Mutating a nanobody against maize actin-depolymerizing factor 3

An arginine on a loop of actin-depolymerizing factor 3, from Zea mays, meets both CDR1 and CDR2 of our starting nanobody. Around it, this target offers more basic residues and a strand carrying acidic and hydrophobic side chains. Every structure and outcome here is computed, and none is measured.

Target sequence: MANARSGVAVNDECMLKFGELQSKRLHRFITFKMDDKFKEIVVDQVGDRATSYDDFTNSLPENDCRYAIYDFDFVTAEDVQKSRIFYILWSPSSAKVKSKMLYASSNQKFKSGLNGIQVELQATDASEISLDEIKDRAR

Starting nanobody: QVQLVESGGGLVQAGGSLRLSCAASGFKRFPLDVYWYRQAPGKEREWVAAIIELVDSIEYADSVKGRFTISRDNAKNTVYLQMNSLKPEDTAVYYCYVGIEREYWGQGTQVTVSA

Structure prediction before any mutation:
Amino acid sequence: MANARSGVAVNDECMLKFGELQSKRLHRFITFKMDDKFKEIVVDQVGDRATSYDDFTNSLPENDCRYAIYDFDFVTAEDVQKSRIFYILWSPSSAKVKSKMLYASSNQKFKSGLNGIQVELQATDASEISLDEIKDRAR
Amino acid sequence: QVQLVESGGGLVQAGGSLRLSCAASGFKRFPLDVYWYRQAPGKEREWVAAIIELVDSIEYADSVKGRFTISRDNAKNTVYLQMNSLKPEDTAVYYCYVGIEREYWGQGTQVTVSA
Repeated sequence: MANARSGVAVNDECMLKFGELQSKRLHRFITFKMDDKFKEIVVDQVGDRATSYDDFTNSLPENDCRYAIYDFDFVTAEDVQKSRIFYILWSPSSAKVKSKMLYASSNQKFKSGLNGIQVELQATDASEISLDEIKDRAR
Repeated sequence: QVQLVESGGGLVQAGGSLRLSCAASGFKRFPLDVYWYRQAPGKEREWVAAIIELVDSIEYADSVKGRFTISRDNAKNTVYLQMNSLKPEDTAVYYCYVGIEREYWGQGTQVTVSA
């Protein structure tokens, strides 16, 4: 029996949108999904800088996986503005087992292409990525 | 406490110019990343331009490139949006926005461009 071939590819738009977020700060968040055939990771949604945190978390499906980038701006105790770019593997309990396995196995390859990630999280429900959790991890 | 105040809107004929101001107060004393948005009646709010101090960048939406120019006066903590070659499609309420930990919006200033 031949081994299964090739992992999931990454669409070039993923890196282009990430670059717009990281280098130009044009986006608040980006979500990514695998296509229906699990052959390629593509851009799912792009949230502009005015997108609320609730709108971001509401963009994550209850029963499917996503990769997400969220650029969080905050002020330190020394009154210095900073940002932290979060990478989130969204893997809810109600997602299909095949989807959870494929997102998990592709995670390191996909993440390695996103230069500048500062905080990495995995989440199975919204309570694991509450705004308080984000604030705690950014500091 | 924290306040963003837009001004400079008005009625202008197509082809004319206006200069909008966004004055920020109550923020900590550091340069702010400021985004301009606009919203026409019945439409969703859309991004127009940004001056982004954190990465030393100025960006424009394609629909306004070459016509709008964003600038800053750090002494006044004020960001300007110079709008030239105005079109009826530019008619909207213009807002400035700062997103640090939470969302801060100004009240908006009306721009109306007559044919």

Numbering runs sequentially along each chain, without an antibody scheme. Each round mutates the best binder so far, called the parent sequence. Residues belong to the binder unless marked as the target's.

Round 1. D33E/I52W lengthens a CDR1 aspartate that forms a salt bridge with target R25 and enlarges a CDR2 isoleucine resting against it. The pair seems to hurt predicted binding and is dropped. W52 still meets target R25, but L54 and V55 lose it. E33 bridges target R25 and R49 while approaching target D73, so repulsion may offset the extra attraction.

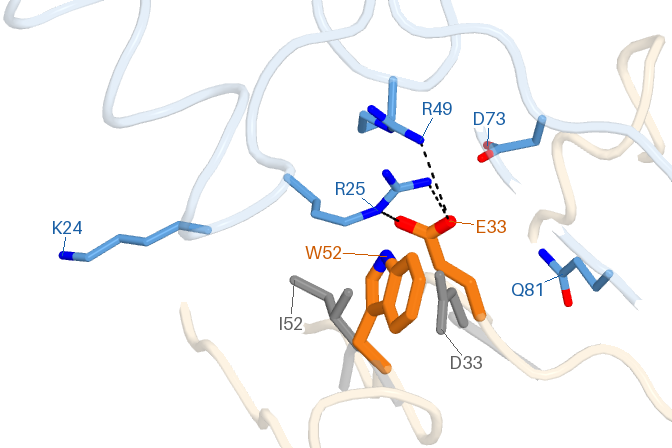
D33E/I52W near target R25, R49 and D73, with old side chains gray, new ones orange and target residues blue. Each close-up shows one of several predicted models, with close polar atoms joined by dashes; the text goes by what most predictions agree on, which may be fewer bonds.

Round 2. S57R/Y97F changes a CDR2 serine with no lasting contact and a CDR3 tyrosine that lies against target R49 and A50, hydrogen-bonding the former's backbone. If you make these mutations, predicted binding goes up, and both enter the parent sequence. F97 keeps the packing without the bond, and R57 leans on target K24 despite their like charges. These contacts do not clearly explain the gain.

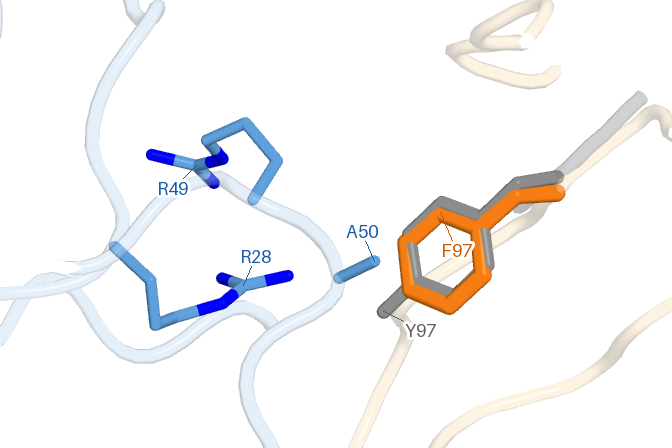
Y97F beside target R28, R49 and A50.

Round 3. D33N/I52F/G99D alters D33, now hydrogen-bonded to target Q81, I52 against target R25, and CDR3's G99, whose backbone bonds target R28. The modelled interface is much less stable, so the parent sequence stays. F52 keeps its packing, N33 grazes target D73, and D99 forms a salt bridge with target R28. Y35 loses its bond to target R25, suggesting that the new bridge comes with a poorer fit nearby.

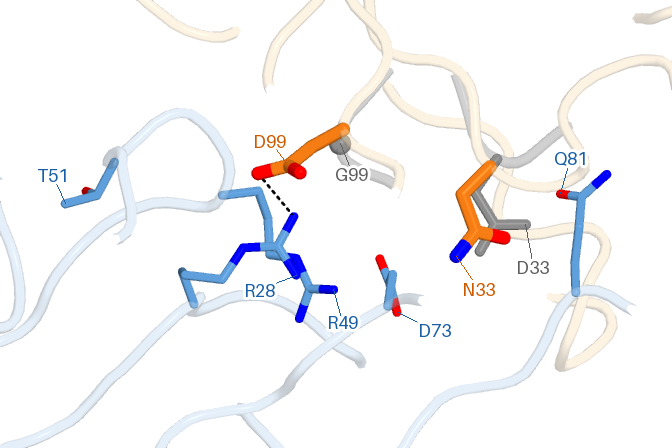
G99D and D33N among target R28, D73 and Q81.

Round 4. K28T/Y35W/F97T replaces CDR1's K28, which brushes target D79, CDR1's Y35, which bonds the target R25 backbone and touches target R49, and F97, over target R49 and A50. Following these mutations, the nanobody is predicted to bind far more weakly, and none is kept. T28 and W35 make only glancing contacts, and T97 no stable one. Losing the aromatic packing around target R49 is a likely cost.

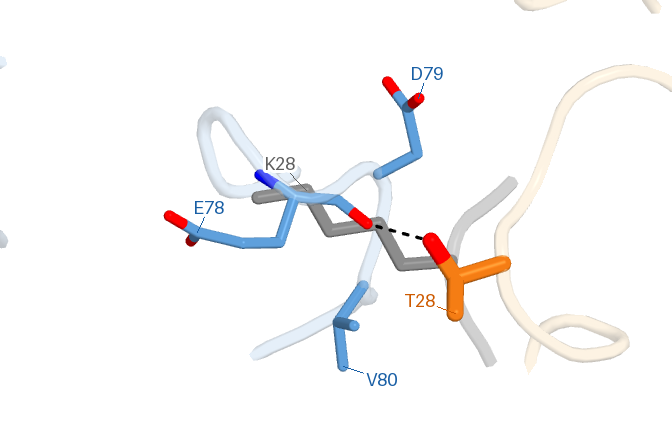
K28T near target D79, with the old binder laid onto the new pose.

Round 5. Y35L/F97W changes the same two rings against target R49. We flag it as probably far looser than the parent sequence in the model, and discard it. Both replacements still touch that arginine, but hydrogen bonds from position 35 to target R25 and from G99 to target R28 disappear. Hydrophobic contact alone apparently cannot replace them.

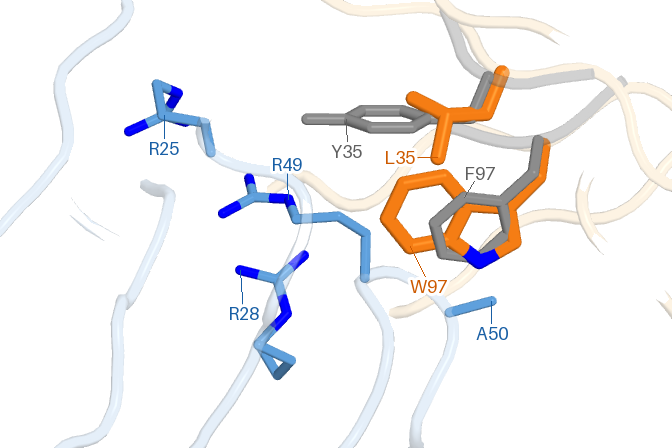
F97W and Y35L with target R25, R28, R49 and A50.

Round 6. F97Y/G99R restores the hydroxyl beside target R49 and replaces the glycine bonded to target R28. The variant is predicted to be a much worse binder than the parent sequence, which stands. Y97 regains its bond to the target backbone. R99 bonds target Y70 but presses against target R28, and I100 loses target F74, suggesting both repulsion and crowding.

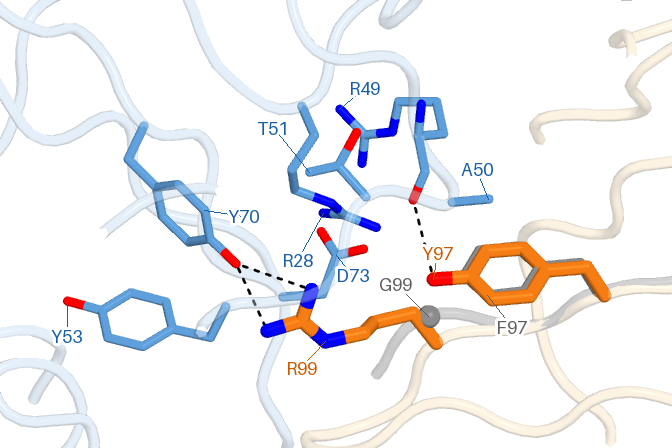
G99R and F97Y near target R28, R49 and Y70.

Round 7. E59Y/F97I exchanges a CDR2 glutamate lying along target K24 and L26, and the ring covering target R49 and A50. This seems to hurt predicted binding badly and is dropped. The variant cannot be placed reliably on the target, so contacts offer no explanation.

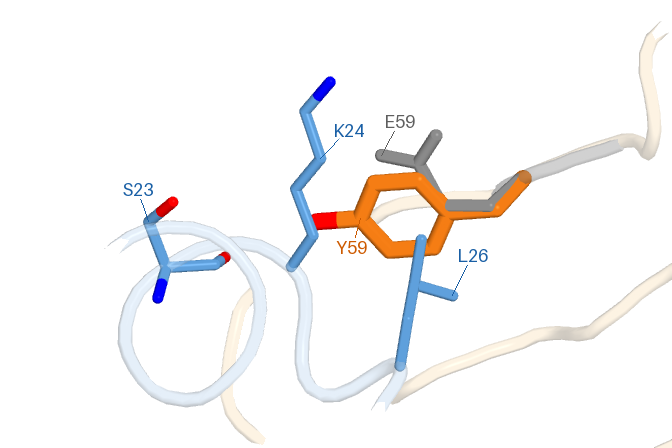
E59Y near target K24 and L26, with the variant laid onto the earlier design's pose.

Round 8. Y35V/I100L shrinks the tyrosine at target R25 and R49 and reshapes a CDR3 residue touching target F74 and Q81. Make this pair and computed binding goes down, so neither is retained. L100 additionally reaches target D73 and V75, but V35 has no lasting contact and G99 loses its bond. Those losses probably outweigh the broader packing.

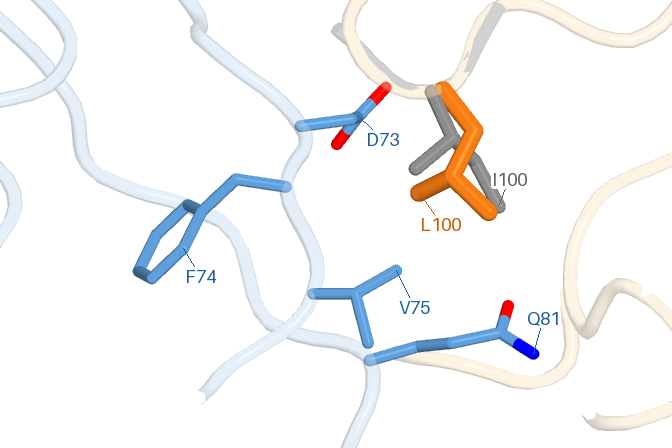
I100L against target D73, F74, V75 and Q81.

Round 9. P31N/E101W replaces a CDR1 proline that skims target Q81 and a CDR3 glutamate that touches target F74 and pairs backbones with target D73. The predicted interface is far less stable, and the parent sequence remains. No dependable pose emerges. Freeing the proline's backbone or adding bulk beside the target strand could each be responsible.

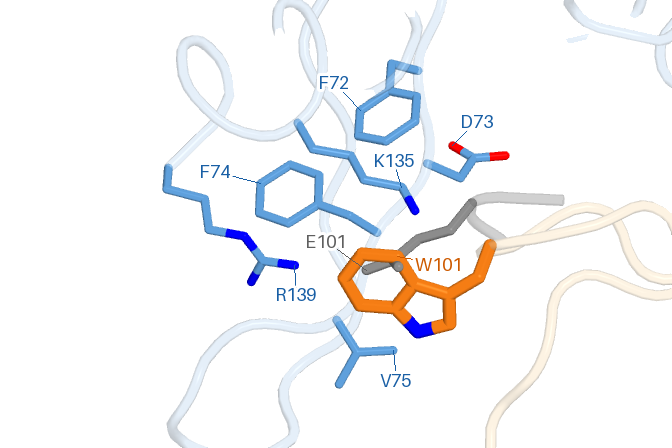
E101W near target D73, F74 and K135, with the variant laid onto the earlier design's pose.

Round 10. Y35D/G99Y/I100R changes the tyrosine at target R25 and R49, the glycine at target R28, and the isoleucine at target F74 and Q81. Afterward, the nanobody is expected to bind much more weakly, and the set is discarded. Its placement is too uncertain to assign a cause.

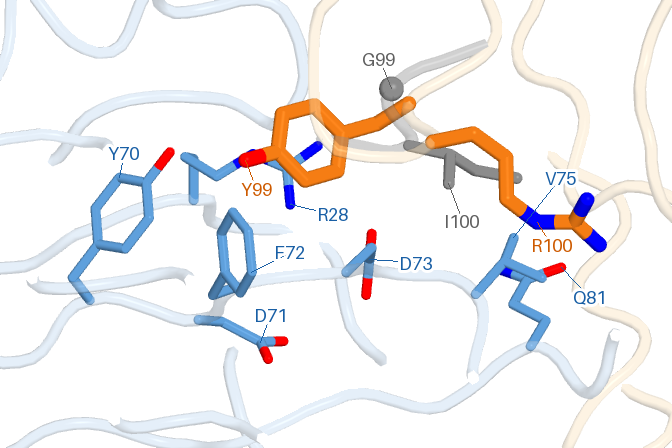
G99Y and I100R near target R28, D73 and Q81, with the variant laid onto the earlier design's pose.

Round 11. F97Y/E103Q adds a hydroxyl to the ring on target R49 and A50 and neutralizes a CDR3 glutamate touching target S52. The prediction flags it as probably tighter, and it becomes the parent sequence. Y97 and Q103 hydrogen-bond the backbones of target R49 and A50 respectively, while the F30 and L32 backbones bond target Q81 in place of D33. A better hold on the target loop plausibly helps, though neither mutation is isolated.

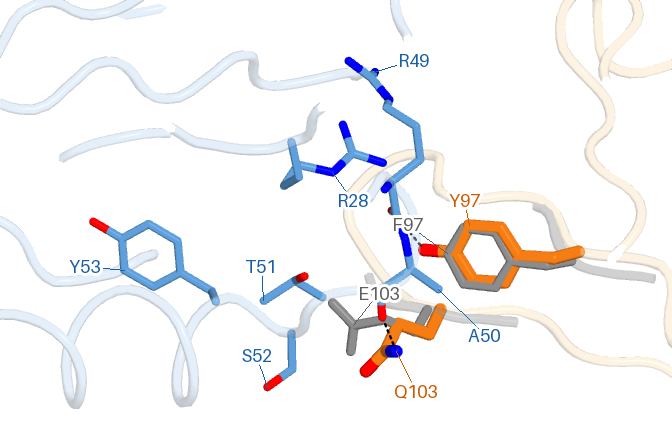
F97Y/E103Q along target R49, A50 and S52.

Round 12. R29S/D33Q/I52Y changes CDR1's R29, bonded to the target D79 backbone, D33, bridging target R25 but close to target D73, and I52 on target R25. The variant is a better predicted binder than the parent sequence and replaces it. S29 bonds target D79, and Q33 and Y52 both bond target D73, with Y52 still against target R25. Replacing a repelling acid with hydrogen-bond donors probably suits that aspartate.

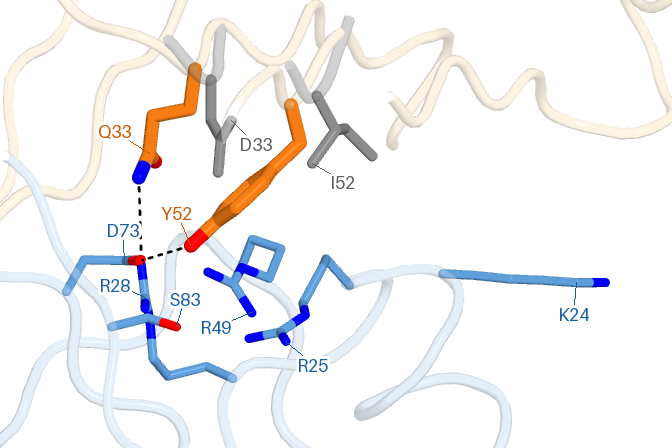
I52Y and D33Q with target R25 and D73.

Round 13. Q33M/Y52I/G99S replaces both donors to target D73 and the glycine bonded to target R28. This seems to hurt modelled binding and is set aside. S99 still bonds target R28, and M33 and I52 touch target R25, but neither bonds target D73. E101 also loses a salt bridge to target K135. The missing polar partners may explain the decline.

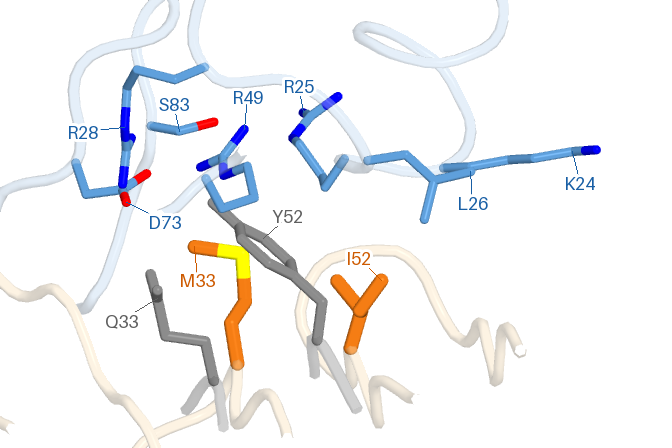
Y52I and Q33M near target R25, R28 and D73.

Round 14. Y35F/Y52F removes two hydroxyls, from the tyrosine bonding target R25 and R49 and the one bonding target D73. If you make both mutations, predicted binding falls steeply, so the tyrosines stay. The rings still rest on their arginines, but the hydrogen bonds are gone. At least one hydroxyl therefore appears important, though the pair cannot tell us which.

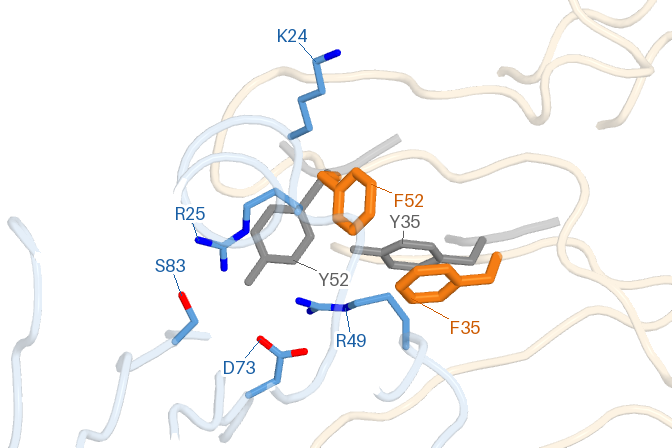
Y52F and Y35F beside target R25, R49 and D73.

Round 15. L32F/E59D enlarges a CDR1 leucine that touches and backbone-bonds target Q81, and shortens the glutamate on target K24 and L26. The computed interface is plausibly less stable, and the parent sequence holds. F32 keeps its contacts and adds target D73, while D59 loses target L26. Shorter reach, or a nonpolar ring beside an acid, may be the cost.

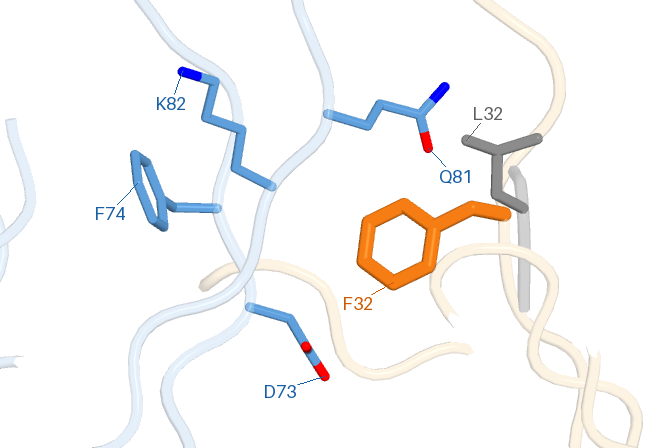
L32F near target D73 and Q81.

Round 16. E59M/E101I makes two glutamates hydrophobic: E59 on target K24 and L26, and E101, which bonds the target D73 and V75 backbones, touches target F74 and bridges target K135. Following this change, predicted binding is far weaker, and it is rejected. No trustworthy pose results, so the loss of E101's polar contacts is only a possible cause.

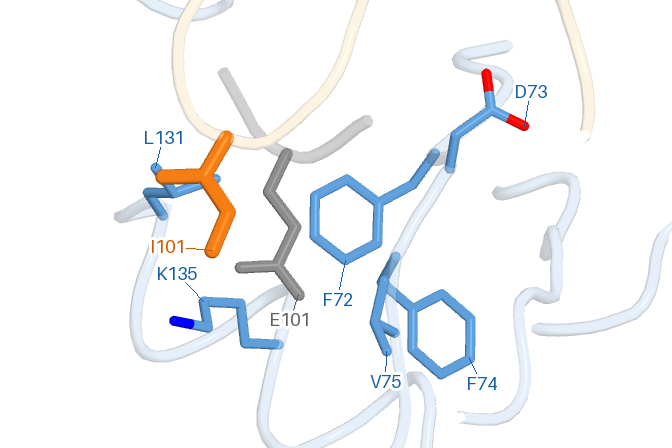
E101I near target F74, V75 and K135, with the variant laid onto the earlier design's pose.

The best design comes from round 12 and is predicted to bind far better than the start, with a confidently modelled interface. It carries R29S/D33Q/I52Y/S57R/E103Q, position 97 having returned to tyrosine.

Final sequence: QVQLVESGGGLVQAGGSLRLSCAASGFKSFPLQVYWYRQAPGKEREWVAAIYELVDRIEYADSVKGRFTISRDNAKNTVYLQMNSLKPEDTAVYYCYVGIERQYWGQGTQVTVSA

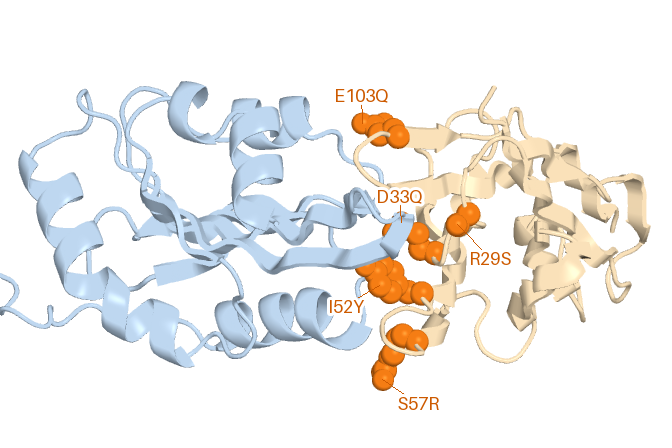
The final complex, with the target pale blue, the binder pale orange and side chains that differ from the start as orange spheres.

For this target, the predictions favor rings that both pack and hydrogen-bond: Y35 between target R25 and R49, and Y52 between target R25 and D73. Position 97 accepts tyrosine or phenylalanine over target R49 and A50. Neutral glutamines suit position 33, facing target D73, and position 103, facing the target A50 backbone. The favored CDR3 keeps glycine at 99 beside target R28, a hydrophobic residue at 100 against target F74, and glutamate at 101 along the target strand. Glutamate at 59 spans target K24 and L26, while the unmutated framework residues Y37, W47 and W105 add packing.

The predictions disfavor variants that replace Y35, E59 or E101, add a side chain at 99, or withdraw hydrogen-bond donors from target D73. Because mutations always come in groups here, each single-position preference is an inference. A new salt bridge or broader packing is worth judging against the hydrogen bonds lost with it.